# Reading a nanobody interface on a PRC-barrel protein

The target is a PRC-barrel domain-containing protein from Methanobacteriales, possibly just one domain of it. The site spans several strands, a loop and a short helix.

Target sequence: MRIVEEMVGKEVLDSSAKVIGKVKDVEVDIESQAIESLVLGKGGISEGLGLSKGETIVPYEMVKKIGDKILLKGPEE

Starting nanobody (VHH): QVQLQESGGGLVQAGGSLRLSCAASGRTDILNTMGWFRQAPGKEREFVAAVYLPRGSTYYADSVKGRFTISRDNAKNTVFLQMNSLKPEDTAVYYCAGVENPIFTPYEDSVDYWGKGTQVTVSS

A model of the two together, with the target as the first chain:
Amino acid sequence: MRIVEEMVGKEVLDSSAKVIGKVKDVEVDIESQAIESLVLGKGGISEGLGLSKGETIVPYEMVKKIGDKILLKGPEE
Amino acid sequence: QVQLQESGGGLVQAGGSLRLSCAASGRTDILNTMGWFRQAPGKEREFVAAVYLPRGSTYYADSVKGRFTISRDNAKNTVFLQMNSLKPEDTAVYYCAGVENPIFTPYEDSVDYWGKGTQVTVSS
């Protein structure tokens, strides 16, 4: 998997199909060689919520599916 | 349903070190992230550091990277902030923060629970 091709720039949706943001970066733990989290920048409808820059941190275990968009797990998953 | 209690603040000379603790009590099982914000006089409360409790992933503001280390205890209800190489600009009230949502933003409006704060004063 190539992270830039498969993740960076994709919109991230919660389980209600609400856009949380776009993947700006991916945080990796080098020792475990595992993806720790997605770092999201402003995107979708979140402009009205944030007055400034601000990043959103999504733990990678919250990811349910990666396609044209990234879908997150619901509260019970 | 969650109470946060900070300790460890005080007066320290520039270049010194200080360790803050924050104990969570009550319904601590609903917390996914614990961390620290700080507020200097005349400034807005700003993000300092956070730890994602289930996996231990850590996040830092650029201004403290390399100097501060956040950690959690084995029970995941106490977090610590080790502050090294302190500067006068680190002088602030430090607030413990608790967040229920596993998705976290470094804004004060994403925080569900606040401690009362502990003063850190770094003399030059």

Numbering is sequential along each chain and follows no antibody scheme. The nanobody's CDR3 runs alongside the target's Thr56–Pro59 strand, while CDR2 reaches the target's Glu27, Glu36, Ser37 and Glu61. All structures and mutation effects here are inferred from computer predictions, with nothing measured.

Each trial mutates the template, meaning the best nanobody so far.

## 1. T33Y

The binder's Thr33, in CDR1, has no steady contact with the target. Evaluated computationally, T33Y helps binding, and it becomes the template.

The new ring grazes the target's Ile57 and Pro59, and the binder's Thr105 now hydrogen-bonds to target Thr56. The longer side chain plausibly reaches a nonpolar patch that threonine cannot.

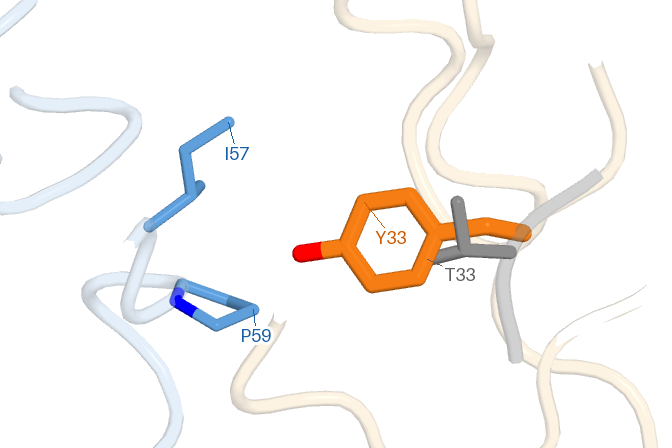
T33Y beside target Ile57 and Pro59, with the old side chain gray, the new one orange and target residues blue. Dashes in these pictures mark polar contacts in a single prediction; the text counts only contacts that most of the models share.

## 2. I103Y and T105S

In CDR3, Ile103 rests against the target's Val58 and Met62, while Thr105 touches target Gly54 and hydrogen-bonds to Thr56. The pair is predicted to weaken binding, so the template stays.

Tyr103 reaches the target's Ile20, Thr56, Val58 and Leu72. Ser105 keeps the hydrogen bond but loses Gly54, and binder Tyr59 loses its bond to target Ser37. The ring may fit awkwardly despite its wider reach, though either mutation could be responsible.

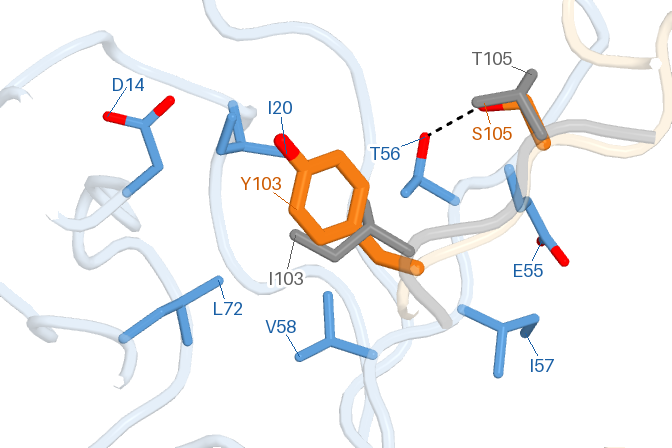
I103Y and T105S with target residues including Ile20, Thr56, Val58 and Leu72.

## 3. I103W and T105Y

The same binder residues, facing target Val58 and Met62 and target Gly54 and Thr56 respectively, both become aromatic. In the model, this variant engages the target far less strongly than the template and is set aside.

No reliable bound arrangement emerges. Two large rings may crowd the target's strand, but that is a guess.

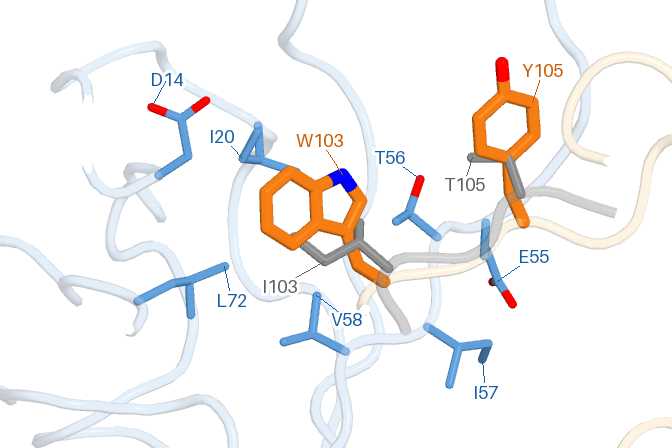
I103W and T105Y with target residues including Ile20, Thr56, Val58 and Leu72.

## 4. E100K and Y107H

In CDR3, Glu100 has no lasting target contact, while Tyr107 lies against target Gly54 and hydrogen-bonds to its backbone. The variant's affinity is estimated to be higher than the template's, and both mutations carry forward.

Neither new residue holds a steady contact, so the contacts don't explain the gain. Replacing an acid with a base might suit this acidic target, but the pair isn't separated.

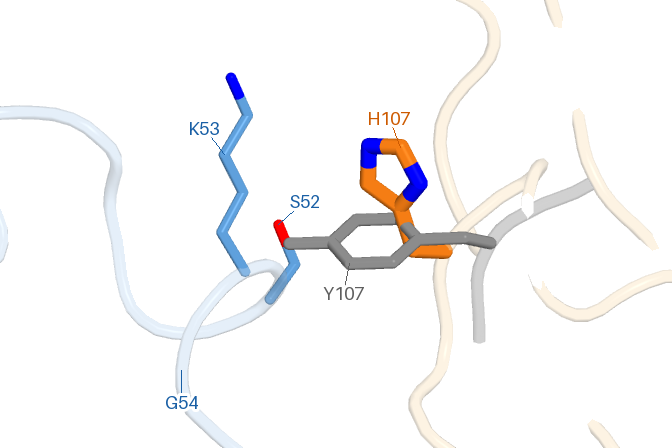
Y107H near target Ser52, Lys53 and Gly54.

## 5. I103V and H107S

The binder's Ile103 now touches target Val58, Met62 and Leu72, while His107 has no regular partner. Given these mutations, predicted binding stays about level, and the template is retained.

Val103 keeps only Val58, and Ser107 finds no partner either. A slightly smaller branched hydrophobe apparently serves at 103.

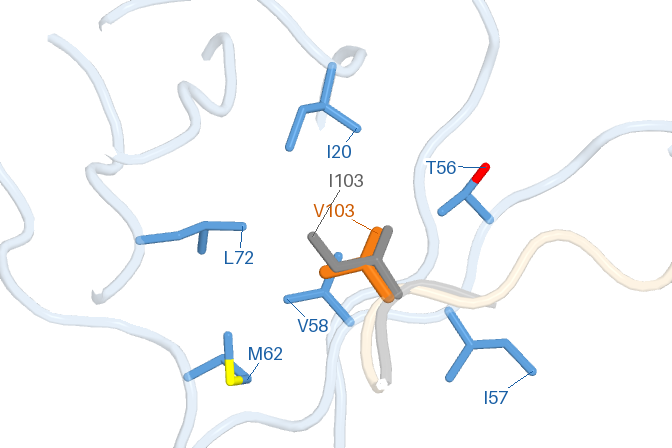
I103V with target residues including Val58, Met62 and Leu72.

## 6. Y33F and P106L

The binder's Tyr33 brushes target Ile57 and Pro59, and Pro106 in CDR3 only skims target Glu55. The variant's modelled engagement likely intensifies, making it the new template.

Phe33 settles against Ile57. Leu106 contacts Glu55 and Ile57 and forms a backbone-to-backbone hydrogen bond with Glu55. Binder Asp109 gains a salt bridge to target Lys53, although binder Ile103 loses target Val58 and Met62.

Proline lacks a backbone NH and restricts the chain, so replacing it may let CDR3 pair further along the target. The credit still belongs to both mutations together.

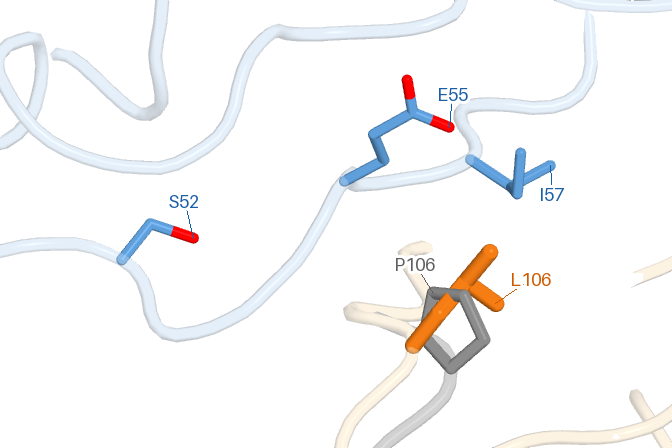
P106L beside target Ser52, Glu55 and Ile57.

## 7. I103R and F104Y

The binder's Ile103 touches target Leu72, and Phe104 hydrogen-bonds to target Ile57, backbone to backbone. The computed evaluation says these mutations hurt binding badly, and neither is kept.

The model cannot place this variant with confidence. Burying arginine's charge among hydrophobic side chains would be costly, though the added hydroxyl at 104 may also contribute.

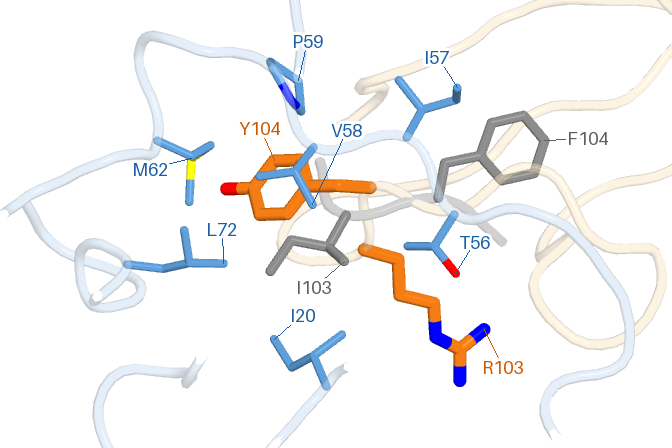
I103R and F104Y laid onto the earlier design's pose, with target residues including Ile57, Val58 and Leu72.

## 8. T105R and H107G

The binder's Thr105 contacts target Gly54 and hydrogen-bonds to Thr56, while His107 now leans on target Lys53. The pair is predicted to leave binding essentially unchanged, so the template stands.

Arg105 keeps Gly54 but loses the hydrogen bond. Gly107 has no steady contact, and binder Asp109 loses its salt bridge. Binder Phe104 gains packing against target Ile57, which may compensate, or the lost interactions may simply be worth little.

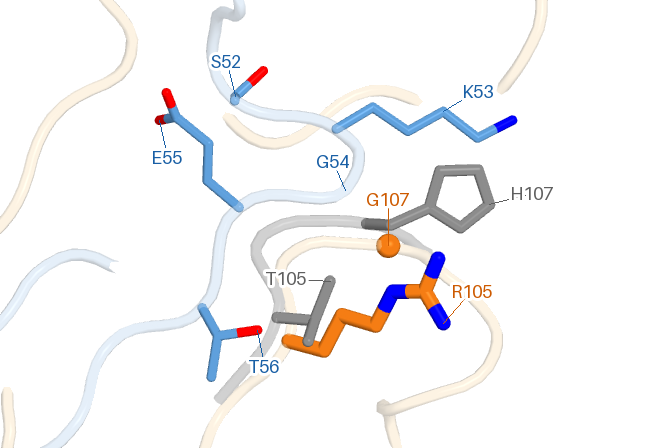
T105R and H107G along the target's Ser52–Thr56 stretch.

## 9. Y59R and D109Y

Tyr59 in CDR2 lies against target Ser37 and Ile57 and hydrogen-bonds to Ser37. Asp109 in CDR3 pairs with target Lys53. This variant is expected to engage far less strongly than the template and is dropped.

Arg59 forms a salt bridge with target Glu27 and keeps Ile57, while Tyr109 just grazes target Leu51. The Ser37 and Lys53 interactions go, as does binder Phe33's contact with Ile57. A new salt bridge is evidently no guarantee of improvement.

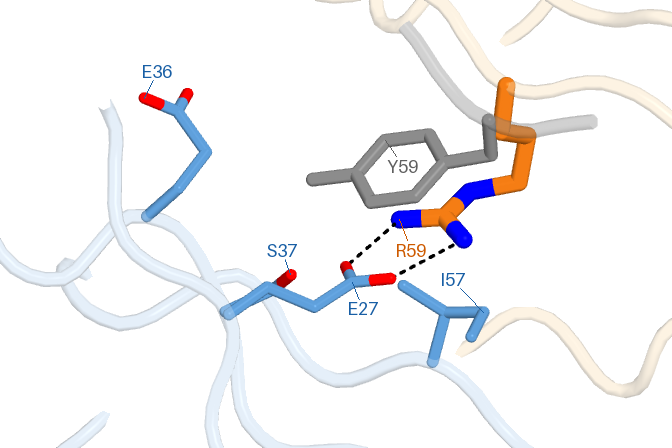
Y59R among target Glu27, Glu36, Ser37 and Ile57.

## 10. Y52R and F104S

Tyr52 in CDR2 covers target Pro59 and Glu61 and hydrogen-bonds to Glu61, while binder Phe104 makes its backbone bond to target Ile57. Affinity is estimated to be far lower than the template's, and the variant goes no further.

No dependable complex is predicted. Arginine could in principle pair with Glu61, and serine can still make backbone bonds, so losing one or both rings may be the problem.

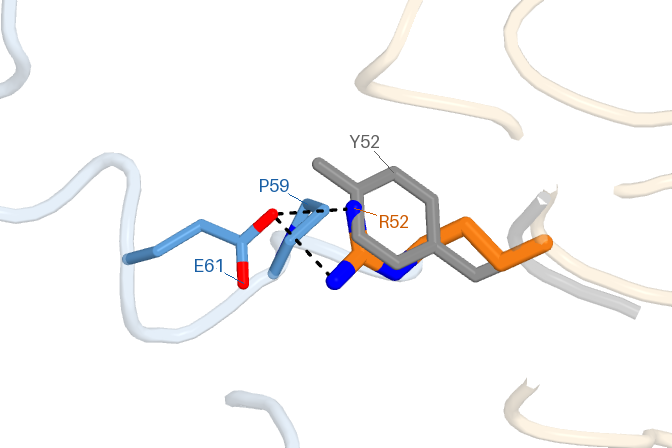
Y52R beside target Pro59 and Glu61.

## 11. F33W and K100E

The binder's Phe33 sits against target Ile57, and Lys100 has no steady partner. With these mutations, computed binding holds roughly level, leaving the template in place.

Trp33 keeps Ile57, and Glu100 still makes no lasting contact. Position 33 seems to accept various rings. Restoring the acid at no apparent net cost also weakens the charge explanation from trial 4.

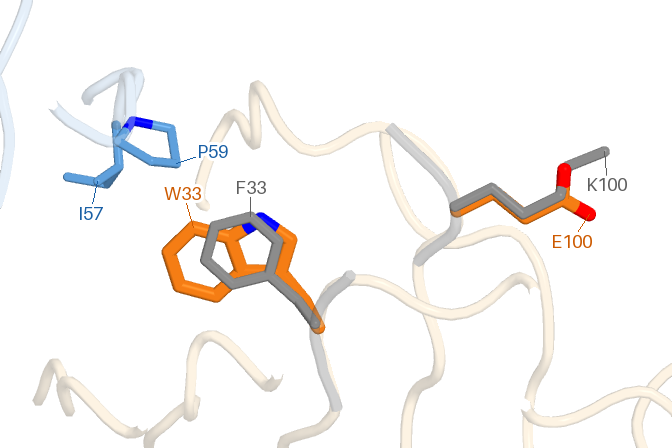
F33W and K100E with target Ile57 and Pro59.

## 12. Y59E and D109E

The binder's Tyr59 contacts target Ser37 and Ile57, and Asp109 bridges to target Lys53. The variant's predicted engagement likely remains steady, and the template is unchanged.

Glu59 touches Ile57 but sits near target Glu27, a like charge, and Glu109 has no steady partner. The Ser37, Lys53 and Phe33–Ile57 interactions lost in trial 9 are lost here too, so they alone can't explain that drop. Arg59 or Tyr109 may itself be unwelcome.

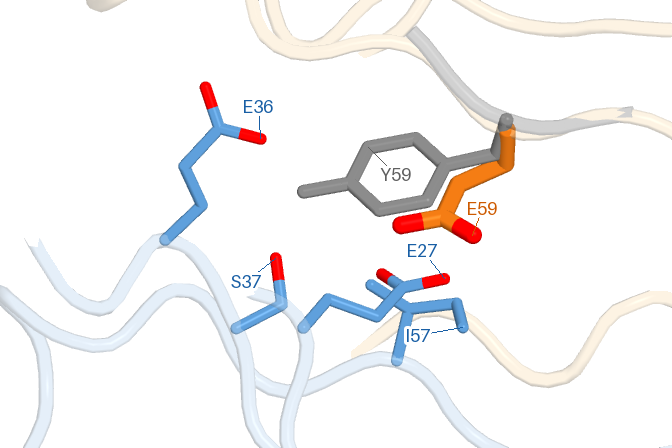
Y59E among target Glu27, Glu36, Ser37 and Ile57.

## 13. L53V and S57T

In CDR2, Leu53 makes no regular target contact and Ser57 lightly touches target Glu36. By prediction, the pair neither helps nor hurts binding appreciably, and it isn't adopted.

Val53 stays out of contact, while Thr57 rests against Glu36 and hydrogen-bonds to it. That bond may add little because water competes for both partners.

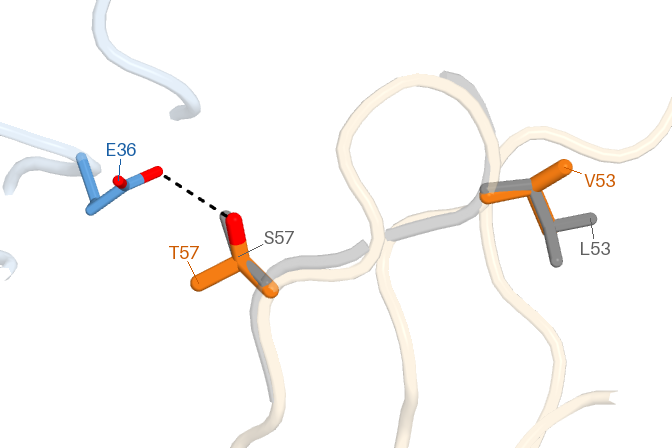
S57T and L53V with target Glu36.

## 14. I103P

The binder's Ile103 contacts target Leu72. I103P is predicted to weaken binding sharply, so isoleucine stays.

Pro103 touches target Val58 and Met62, but the pose shifts. Binder Thr105 loses target Gly54 and Thr56, and binder Leu106 loses its backbone bond to target Glu55. Proline probably bends CDR3 away from the shape needed to follow the strand.

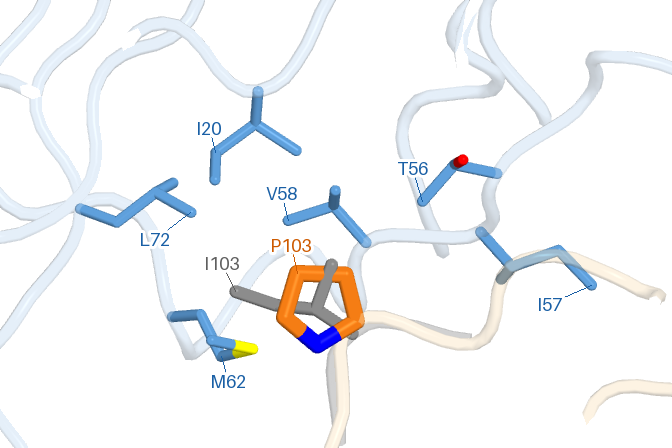
I103P with target residues including Val58, Met62 and Leu72.

## 15. P102G

Pro102 in CDR3 rests against target Met62. The P102G variant is modelled as engaging far less strongly than the template and is discarded.

Gly102 only brushes target Ile57, Pro59 and Met62. Further along the binder, Thr105 loses target Gly54 and Asp109 loses target Lys53. Here proline likely supplies both nonpolar surface and useful stiffness, which glycine lacks.

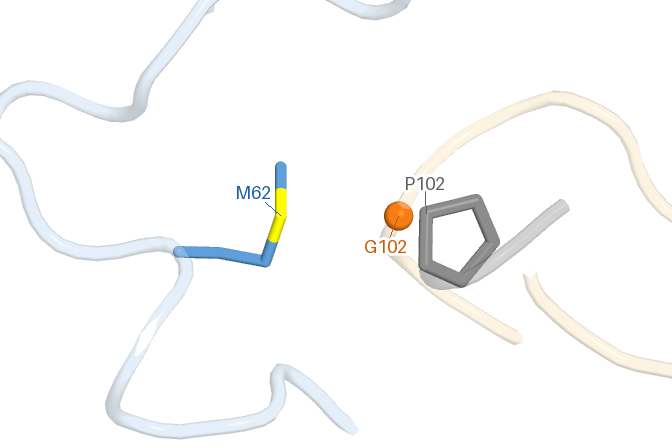
P102G beside target Met62.

## 16. T105L and H107S

The binder's Thr105 touches target Gly54 and hydrogen-bonds to Thr56, and His107 contacts target Lys53. Estimated affinity is lower than the template's, so neither mutation is kept.

Leu105 retains only Gly54, Ser107 has no steady partner, and binder Asp109 loses its salt bridge. Trial 8 tolerated similar losses, so they are an incomplete explanation. Here binder Arg55 also loses packing against target Glu61, while binder Phe47 and Tyr59 gain target Leu51, hinting at a less favorable seating.

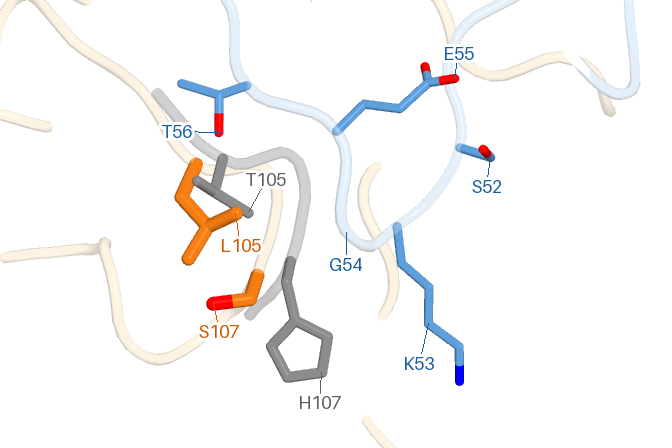
T105L and H107S along the target's Ser52–Thr56 stretch.

## The best design and what the target wants

The best design comes from trial 6 and differs from the start by T33F, E100K, P106L and Y107H. It is predicted to bind far better than the starting nanobody, with a confidently modelled interface.

Final sequence: QVQLQESGGGLVQAGGSLRLSCAASGRTDILNFMGWFRQAPGKEREFVAAVYLPRGSTYYADSVKGRFTISRDNAKNTVFLQMNSLKPEDTAVYYCAGVKNPIFTLHEDSVDYWGKGTQVTVSS

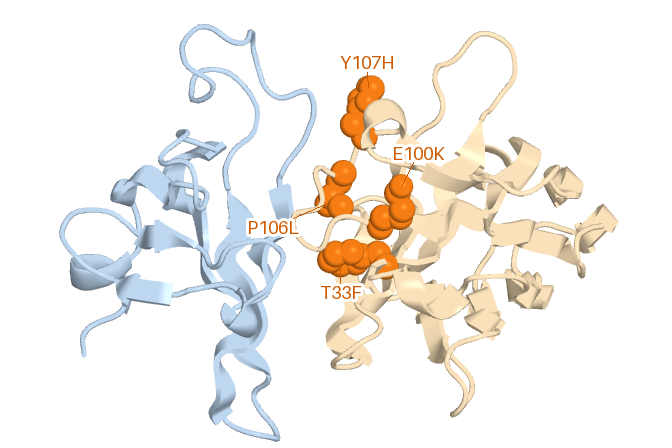
The whole final complex, with the target pale blue, the binder pale orange and side chains that differ from the start as orange spheres.

The predictions favor a CDR3 that pairs with the target's backbone, binder Phe104 to target Ile57 and binder Leu106 to target Glu55. They favor proline at binder position 102, against target Met62, and a modest branched hydrophobe at 103, near target Val58 and Leu72. Threonine suits 105, although a variant with arginine there holds level.

Outside CDR3, they favor an aromatic ring at binder position 33, by target Ile57. Binder Tyr52 and Arg55 hold target Glu61 in the best model, though neither is tested alone. Binder positions 53, 57, 100 and 107 look more forgiving, and the hydrogen bond to target Ser37 and salt bridge to target Lys53 appear dispensable.

The clearest things to avoid in the binder are glycine at 102 and proline at 103. With less certainty, since they come from paired mutations, the predictions also disfavor large or charged residues at 103, replacing Phe104 or Tyr52, leucine or tyrosine at 105, and combining Arg59 with Tyr109.